The target was a SAV-6107-like HEPN domain-containing protein from Saccharopolyspora, possibly just one domain of it.

Target sequence: MSDGALATMWAELSSSSLNPILTKHALVLLLRIRIEAAARDVPGRTNPGTGHIQTRLWALATAAPPDEQPAALVTVRRARHIYTATSDYLHARRAAVPTESELESWRGTVEELERLAVLARS

The site was largely helical and nonpolar, including target M9, L22, A26, L29 and I33, with polar E12 and N19 alongside. The binder was a 64-residue minibinder with two helices and a long tail.

Starting sequence: MSKEELEKDYDELIEALKEIEKRAKSKEKKEYAKLLIEELEELKENIIGNGFEPPEFPIESLKR

In silico complex, binder last:
């Protein structure tokens, strides 16, 4: 399947002339959806999508080869932080948004998480 | 900005995403657009329907 589907969606939202605060909320939601999807089909689970996101992310990191697991754990902890931090934007009644630098950093972490998920399936 | 203006801006964003979903050729892109639309509709209802109180940006992340 196309690896660029999410990148083009990100680009379309980022370059839109729509309300920039709401566009950034949409990008945050897209990151959360990608984190959920990356953790959904973790090897060794018979019921994908069950359990807490933290447990599913942990399983993803431990599916990596042993010499890669320390780096995978760092990525998973960063993804968990993104997921937790973005909850405040989504449940709070406010217009606050992350900075462009934060969004780029979070995007990179989610891309690495997705790479781990692809490797876990292989 | 007013509640009506915010609702209009949300509706414009959701409509744009529906157009992205419609014209997407990838099943994966359609699925993600659909999920994003659903999450945005829920977010809109939470912000608009539950009494919108926007705090000043940096209160939550920078007040410590």
């Amino acid at each position: 399947m196309s690896d660029g589907a999410l990148a083009t969606m990100w680009a379309e939202l980022s370059s839109s002339s729509l309300n920039p605060i709401l566009t950034k909320h949409a990008l945050v939601l897209l990151l959360r959806i990608r984190i959920e999807a990356a953790a959904r089909d973790v090897p060794g689970r018979t019921n994908p999508g069950t359990g807490h996101i933290q447990t599913r992310l942990w399983a993803l990191a431990t599916a990596a080869p042993p010499d890669e697991q320390p780096a995978a754990l760092v990525t998973v902890r960063r993804a968990r932080h993104i997921y937790t931090a973005t909850s405040d934007y989504l449940h709070a009644r406010r217009a606050a948004v992350p900075t462009e630098s934060e969004l780029e950093s979070w995007r990179g972490t989610v891309e690495e998480l997705e790479r781990l998920a692809v490797l876990a399936r292989s | 900005m007013s509640k009506e203006e915010l609702e209009k801006d949300y509706d414009e964003l959701i409509e744009a995403l529906k157009e992205i979903e419609k014209r997407a050729k990838s099943k994966e892109k359609k699925e993600y657009a659909k999920l994003l639309i659903e999450e945005l509709e829920e977010l809109k209802e939470n912000i608009i329907g539950n009494g919108f109180e926007p705090p000043e940006f940096p209160i939550e992340s920078l007040k410590r």

Binder helix 1 lay against target E12, L13, L18, N19 and L22, while helix 2 covered target M9, A26, L29 and I33. All structures and outcomes here were computed, and none came from an assay.

## Candidate 1: R23→P/L43→I/E60→W

With R23→P/L43→I/E60→W, predicted binding was far weaker, and no reliable pose emerged. Binder L43 had rested against target H25 and L90, E60 had grazed R94, and R23 had no stable partner. Proline could have disrupted helix 1, or branched isoleucine fitted poorly, but the replacements were not separated.

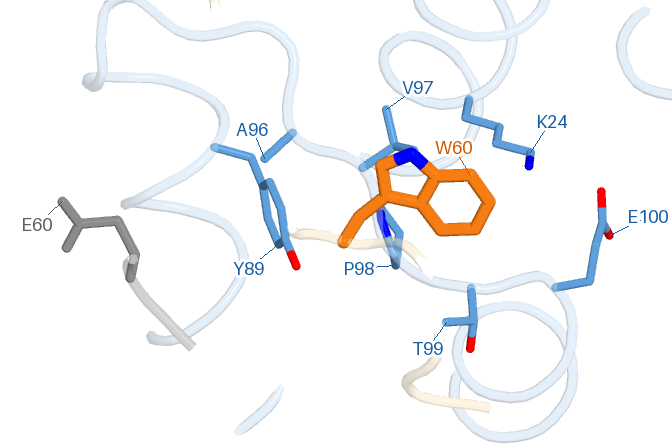
E60→W on the earlier pose near target Y89, A96 and V97, with the old side chain gray, the new one orange and target residues blue. In every panel, a dashed line is a polar contact in that particular model; the text follows the consensus of the predictions, so the two can differ.

## Candidate 2: Y32→P/N46→D

Y32→P/N46→D was strongly disfavored by the calculation. Binder Y32 had covered target L6 and I33, whereas N46 made no lasting contact. The variant had no dependable pose, plausibly because proline both removed the aromatic ring and broke a backbone hydrogen bond in helix 2.

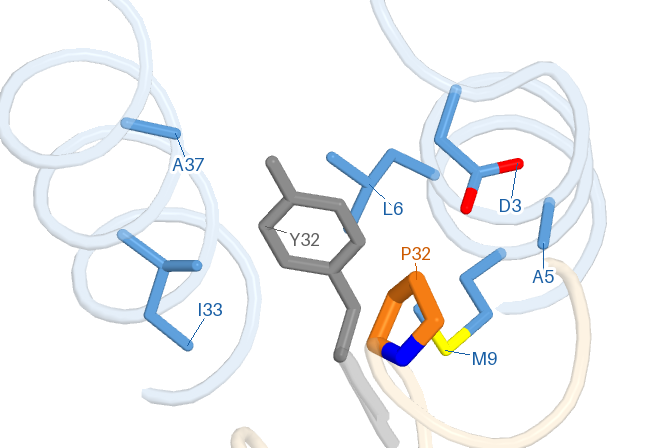
Y32→P beside target L6, M9 and I33.

## Candidate 3: E56→G

E56→G left computed binding about level, so the starting design remained the current lead. The tail glutamate had no steady partner, while glycine made a backbone hydrogen bond with target A95. The pose shifted, and binder L43 left target L90, so gains and losses may have cancelled.

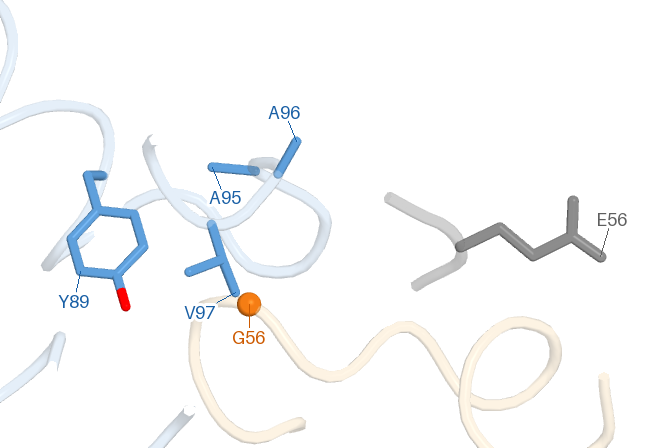
E56→G near target Y89 and A95, with the old binder overlaid on the new pose.

## Candidate 4: L43→M

L43→M gave a predicted loss. Methionine kept the leucine's contacts with target H25 and L90 and also reached L29. The extra contact did not explain the result, though a more flexible side chain may cost more to hold in place.

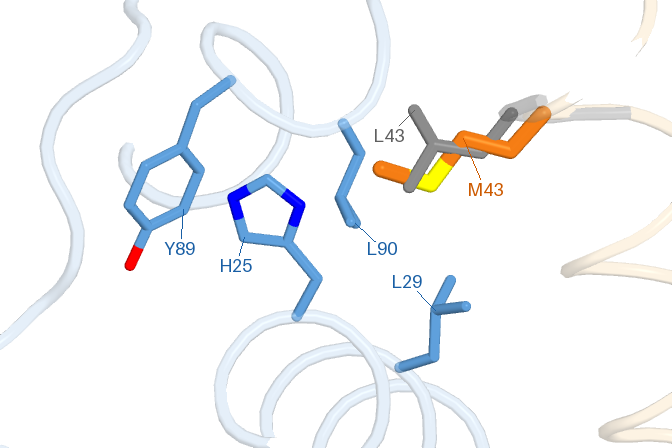
L43→M among target H25, L29 and L90.

## Candidate 5: M1→L/E12→L/E53→R

The calculation was essentially indifferent to M1→L/E12→L/E53→R. Binder positions 1 and 12 only brushed target N19 and L18, respectively, before and after, and position 53 stayed unengaged. Such peripheral changes apparently mattered little.

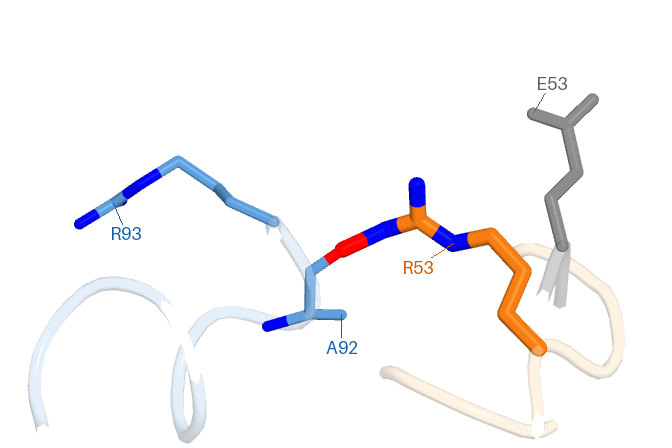
E53→R near target A92 and R93.

## Candidate 6: E60→N

Computed binding went up with E60→N, which became the current lead. The tail glutamate had only skimmed target R94, and asparagine had no steady contact in the shifted pose. Removing a negative charge may have let the tail settle differently, but the contacts offered no clear explanation.

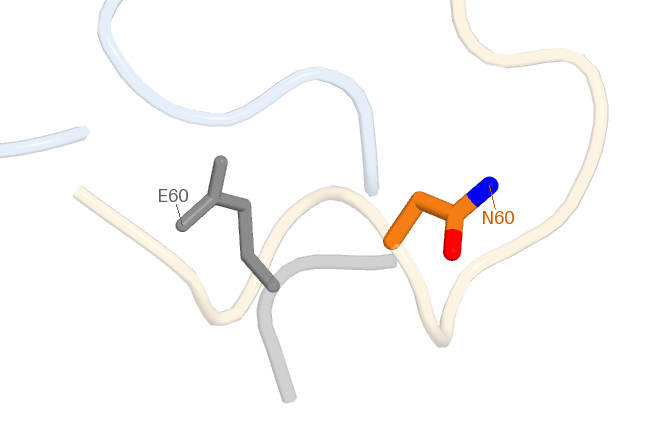
E60→N with the old binder overlaid on the new pose and no target residue close enough to draw.

## Candidate 7: K29→A/F52→Y

K29→A/F52→Y made no real difference to predicted binding and was not kept. Binder K29 had touched target A5 and M9, hydrogen-bonded to T8 and formed a salt bridge with E12. Alanine retained only A5. However, binder Y52 hydrogen-bonded to the backbone of target A92, which phenylalanine had only grazed, and in the shifted pose binder R23 took over the salt bridge. These gains may have compensated.

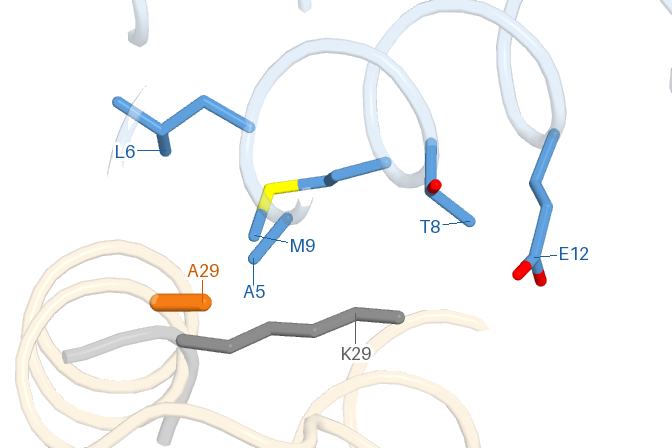
K29→A facing target A5, T8, M9 and E12.

## Candidate 8: I47→L/S61→R

A large predicted loss followed I47→L/S61→R. Neither original residue had a stable partner, and afterwards only binder L47 brushed the target, at H25. The pose moved and binder K29 lost its hydrogen bond to target T8, hardly enough to explain such a drop.

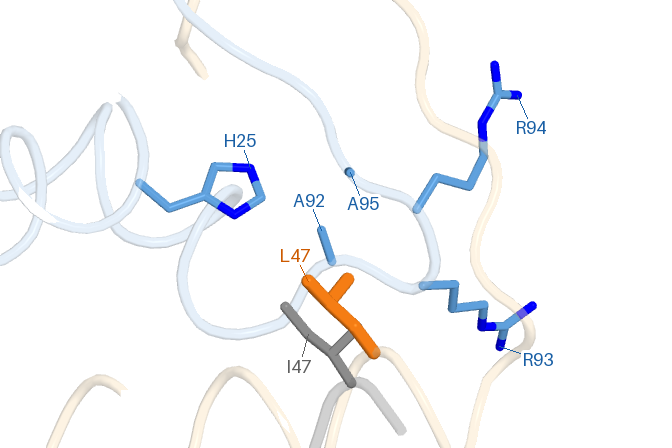
I47→L near target H25, A92 and R93.

## Candidate 9: E39→A/E56→G/F57→L

E39→A/E56→G/F57→L was favored by the calculation, and all three joined N60 in the current lead. Binder A39 touched target L29 as the glutamate had, perhaps more comfortably without a charge beside the leucine. Positions 56 and 57 stayed unengaged, while binder E28 gained a hydrogen bond to target S2. E56→G had been neutral alone earlier, and no single replacement could be credited.

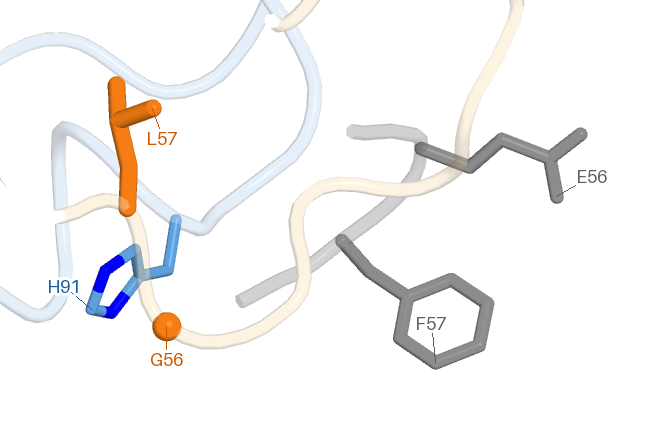
F57→L and E56→G near target H91, with the old binder overlaid on the new pose.

## Candidate 10: K29→H

K29→H sent computed binding sharply down. Histidine reached only target A5, giving up the lysine's contacts with T8, M9 and E12. Binder I20 also left target M9, and binder E28 left S2 and L6. Alanine had been tolerated here with Y52 and a substitute salt bridge, so the trouble may have been uncompensated losses or an ill-fitting ring.

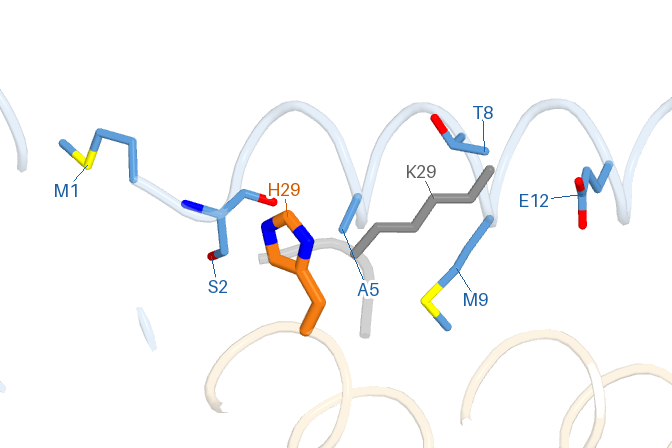
K29→H beside target A5, T8, M9 and E12.

## Candidate 11: L62→F

Predicted binding hardly moved with L62→F, and it was not retained. Neither side chain engaged the target steadily, so a larger nonpolar group near the tail's end seemed to have nothing to bury itself against.

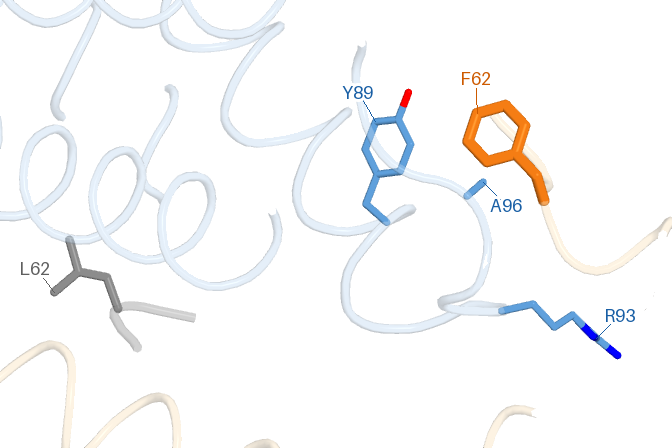
L62→F near target Y89, R93 and A96, with the old binder overlaid on the new pose.

## Candidate 12: I59→P

I59→P was neither favored nor disfavored, leaving the current lead in place. Faint contacts with target L29 and R32 disappeared, as did the hydrogen bond from binder E28 to target S2. Proline was probably easier to accommodate in this loop than in a helix.

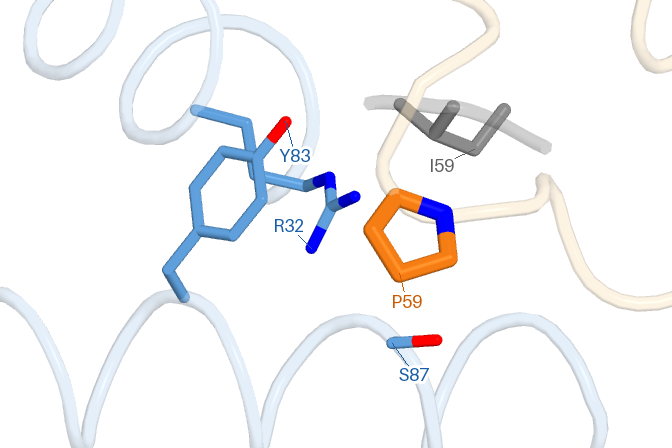
I59→P near target R32, Y83 and S87, with the old binder overlaid on the new pose.

## Candidate 13: L13→R

Predicted binding was much weaker with L13→R. Binder L13 had nestled against target L18 and L22, and the arginine variant could not be placed with confidence. Burying a long, charged side chain between two leucines was probably too costly.

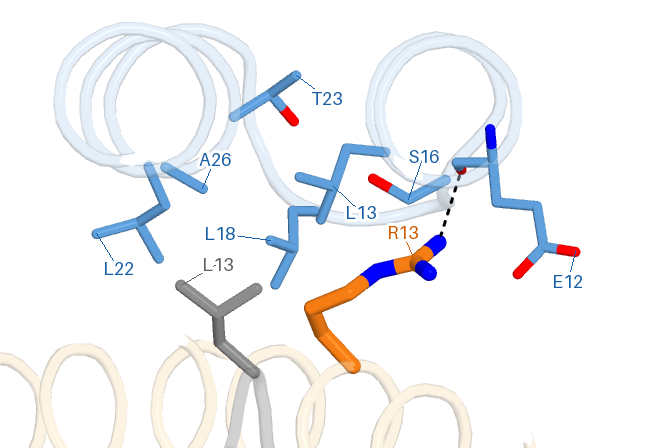
L13→R beside target L18, L22 and A26.

## Candidate 14: L13→F/E28→Y/L62→M

The calculation heavily disfavored L13→F/E28→Y/L62→M and found no convincing pose. Binder L13 had sat on target L18 and L22, E28 had hydrogen-bonded to S2 and touched L6, and L62 had been free. Either new aromatic ring could have disturbed the fit.

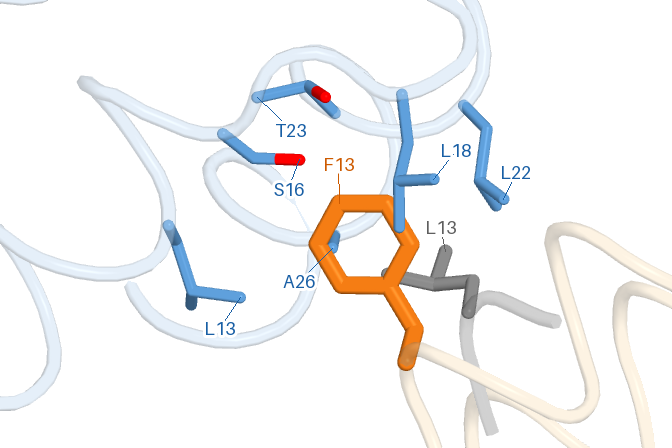
L13→F among target L13, L18, L22 and A26.

## Candidate 15: L6→Y

Computed binding went down with L6→Y. Binder leucine had packed against target L22, which tyrosine scarcely reached. As the pose shifted, binder L13 traded target L18 for A26, and binder I20 left M9. The larger ring may have nudged helix 1 out of position.

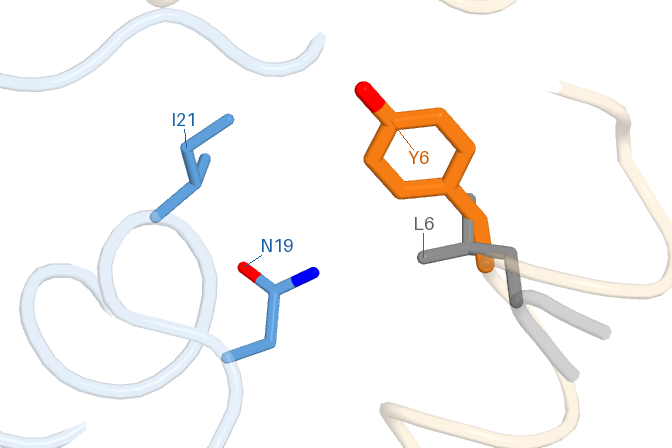
L6→Y near target N19 and I21, with the old binder overlaid on the new pose.

## Candidate 16: L13→F/L57→Y/N60→E

L13→F/L57→Y/N60→E produced a predicted loss. Binder F13 kept target L18 and L22 and added T23 and A26, while the previously free position 57 now touched I21. But E60 lacked the hydrogen bond to target Y83 that N60 made in the current lead, and in the shifted pose binder L6 and D9 left target L22 and N19. Phenylalanine could evidently fit, perhaps by displacing its neighbours, although undoing the earlier gain at position 60 may also have hurt.

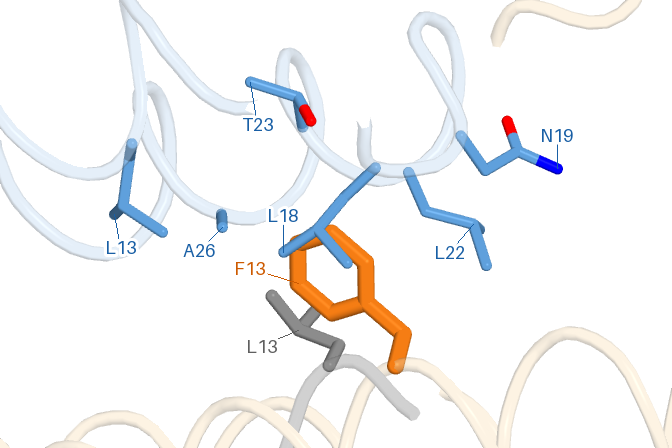
L13→F against target L18, L22, T23 and A26.

## Candidate 17: I20→M/E41→K

Predicted binding was stronger with I20→M/E41→K, and both were kept. Binder M20 lay on target M9 and E12, as isoleucine had, and position 41 remained out of contact. Binder Y32 gained target M9, while binder L17 left target L13 and binder E28 left S2 and L6. Methionine may have moulded better to this patch, but its effect was not separated from the charge reversal.

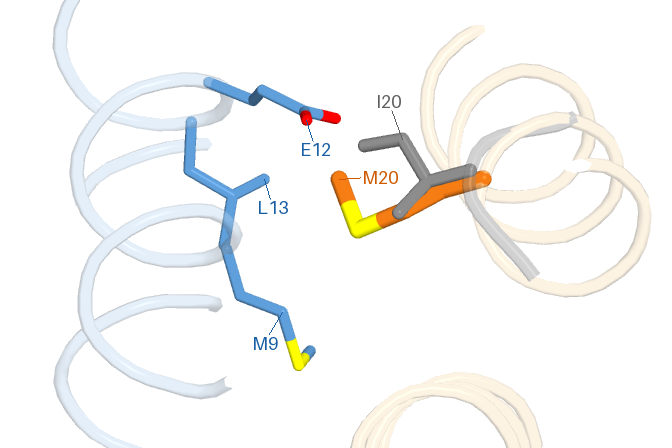
I20→M beside target M9, E12 and L13.

## The final design

Candidate 17 was the best overall, carrying I20→M/E39→A/E41→K/E56→G/F57→L/E60→N. Its modelled interface was confident, and its predicted binding was far stronger than the starting design's.

Final sequence: MSKEELEKDYDELIEALKEMEKRAKSKEKKEYAKLLIEALKELKENIIGNGFEPPGLPINSLKR

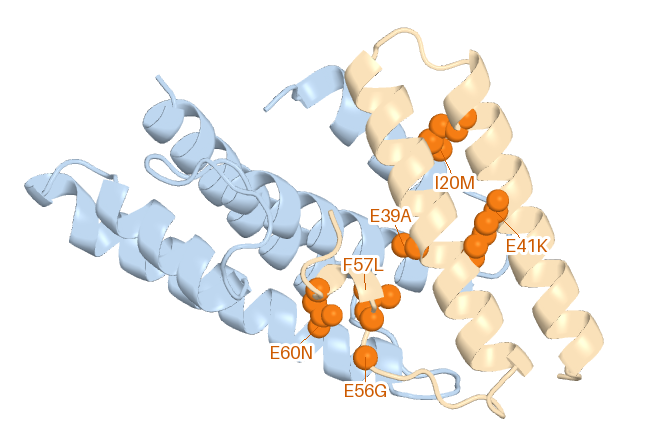
The final complex, with the target pale blue, the binder pale orange and changed side chains as orange spheres.

## What the target wanted

The predictions favored two intact helices presenting a mostly nonpolar face. On binder helix 1, that meant leucines at 6 and 13 beside target L22, Y10 on the same patch, and M20 over target M9. On helix 2, aromatic Y32 and aliphatic L35, L36, A39 and L40 covered the surface around target A26, L29 and I33, and leucine was preferred to methionine at 43. Binder D9 and K29 supplied polar partners for target N19 and E12. Y10, D9, L35, L36 and L40 were never varied, so only their contacts supported them.

The tail, where binder F52 and P54 met target R93 and H91, was generally more forgiving, with asparagine favored over glutamate at 60. The calculations argued against arginine at binder position 13, histidine at 29 and aromatic rings at 6 or 13, and against helix prolines, though those prolines and F13 appeared only in combinations. Extra contacts alone did not ensure a predicted gain.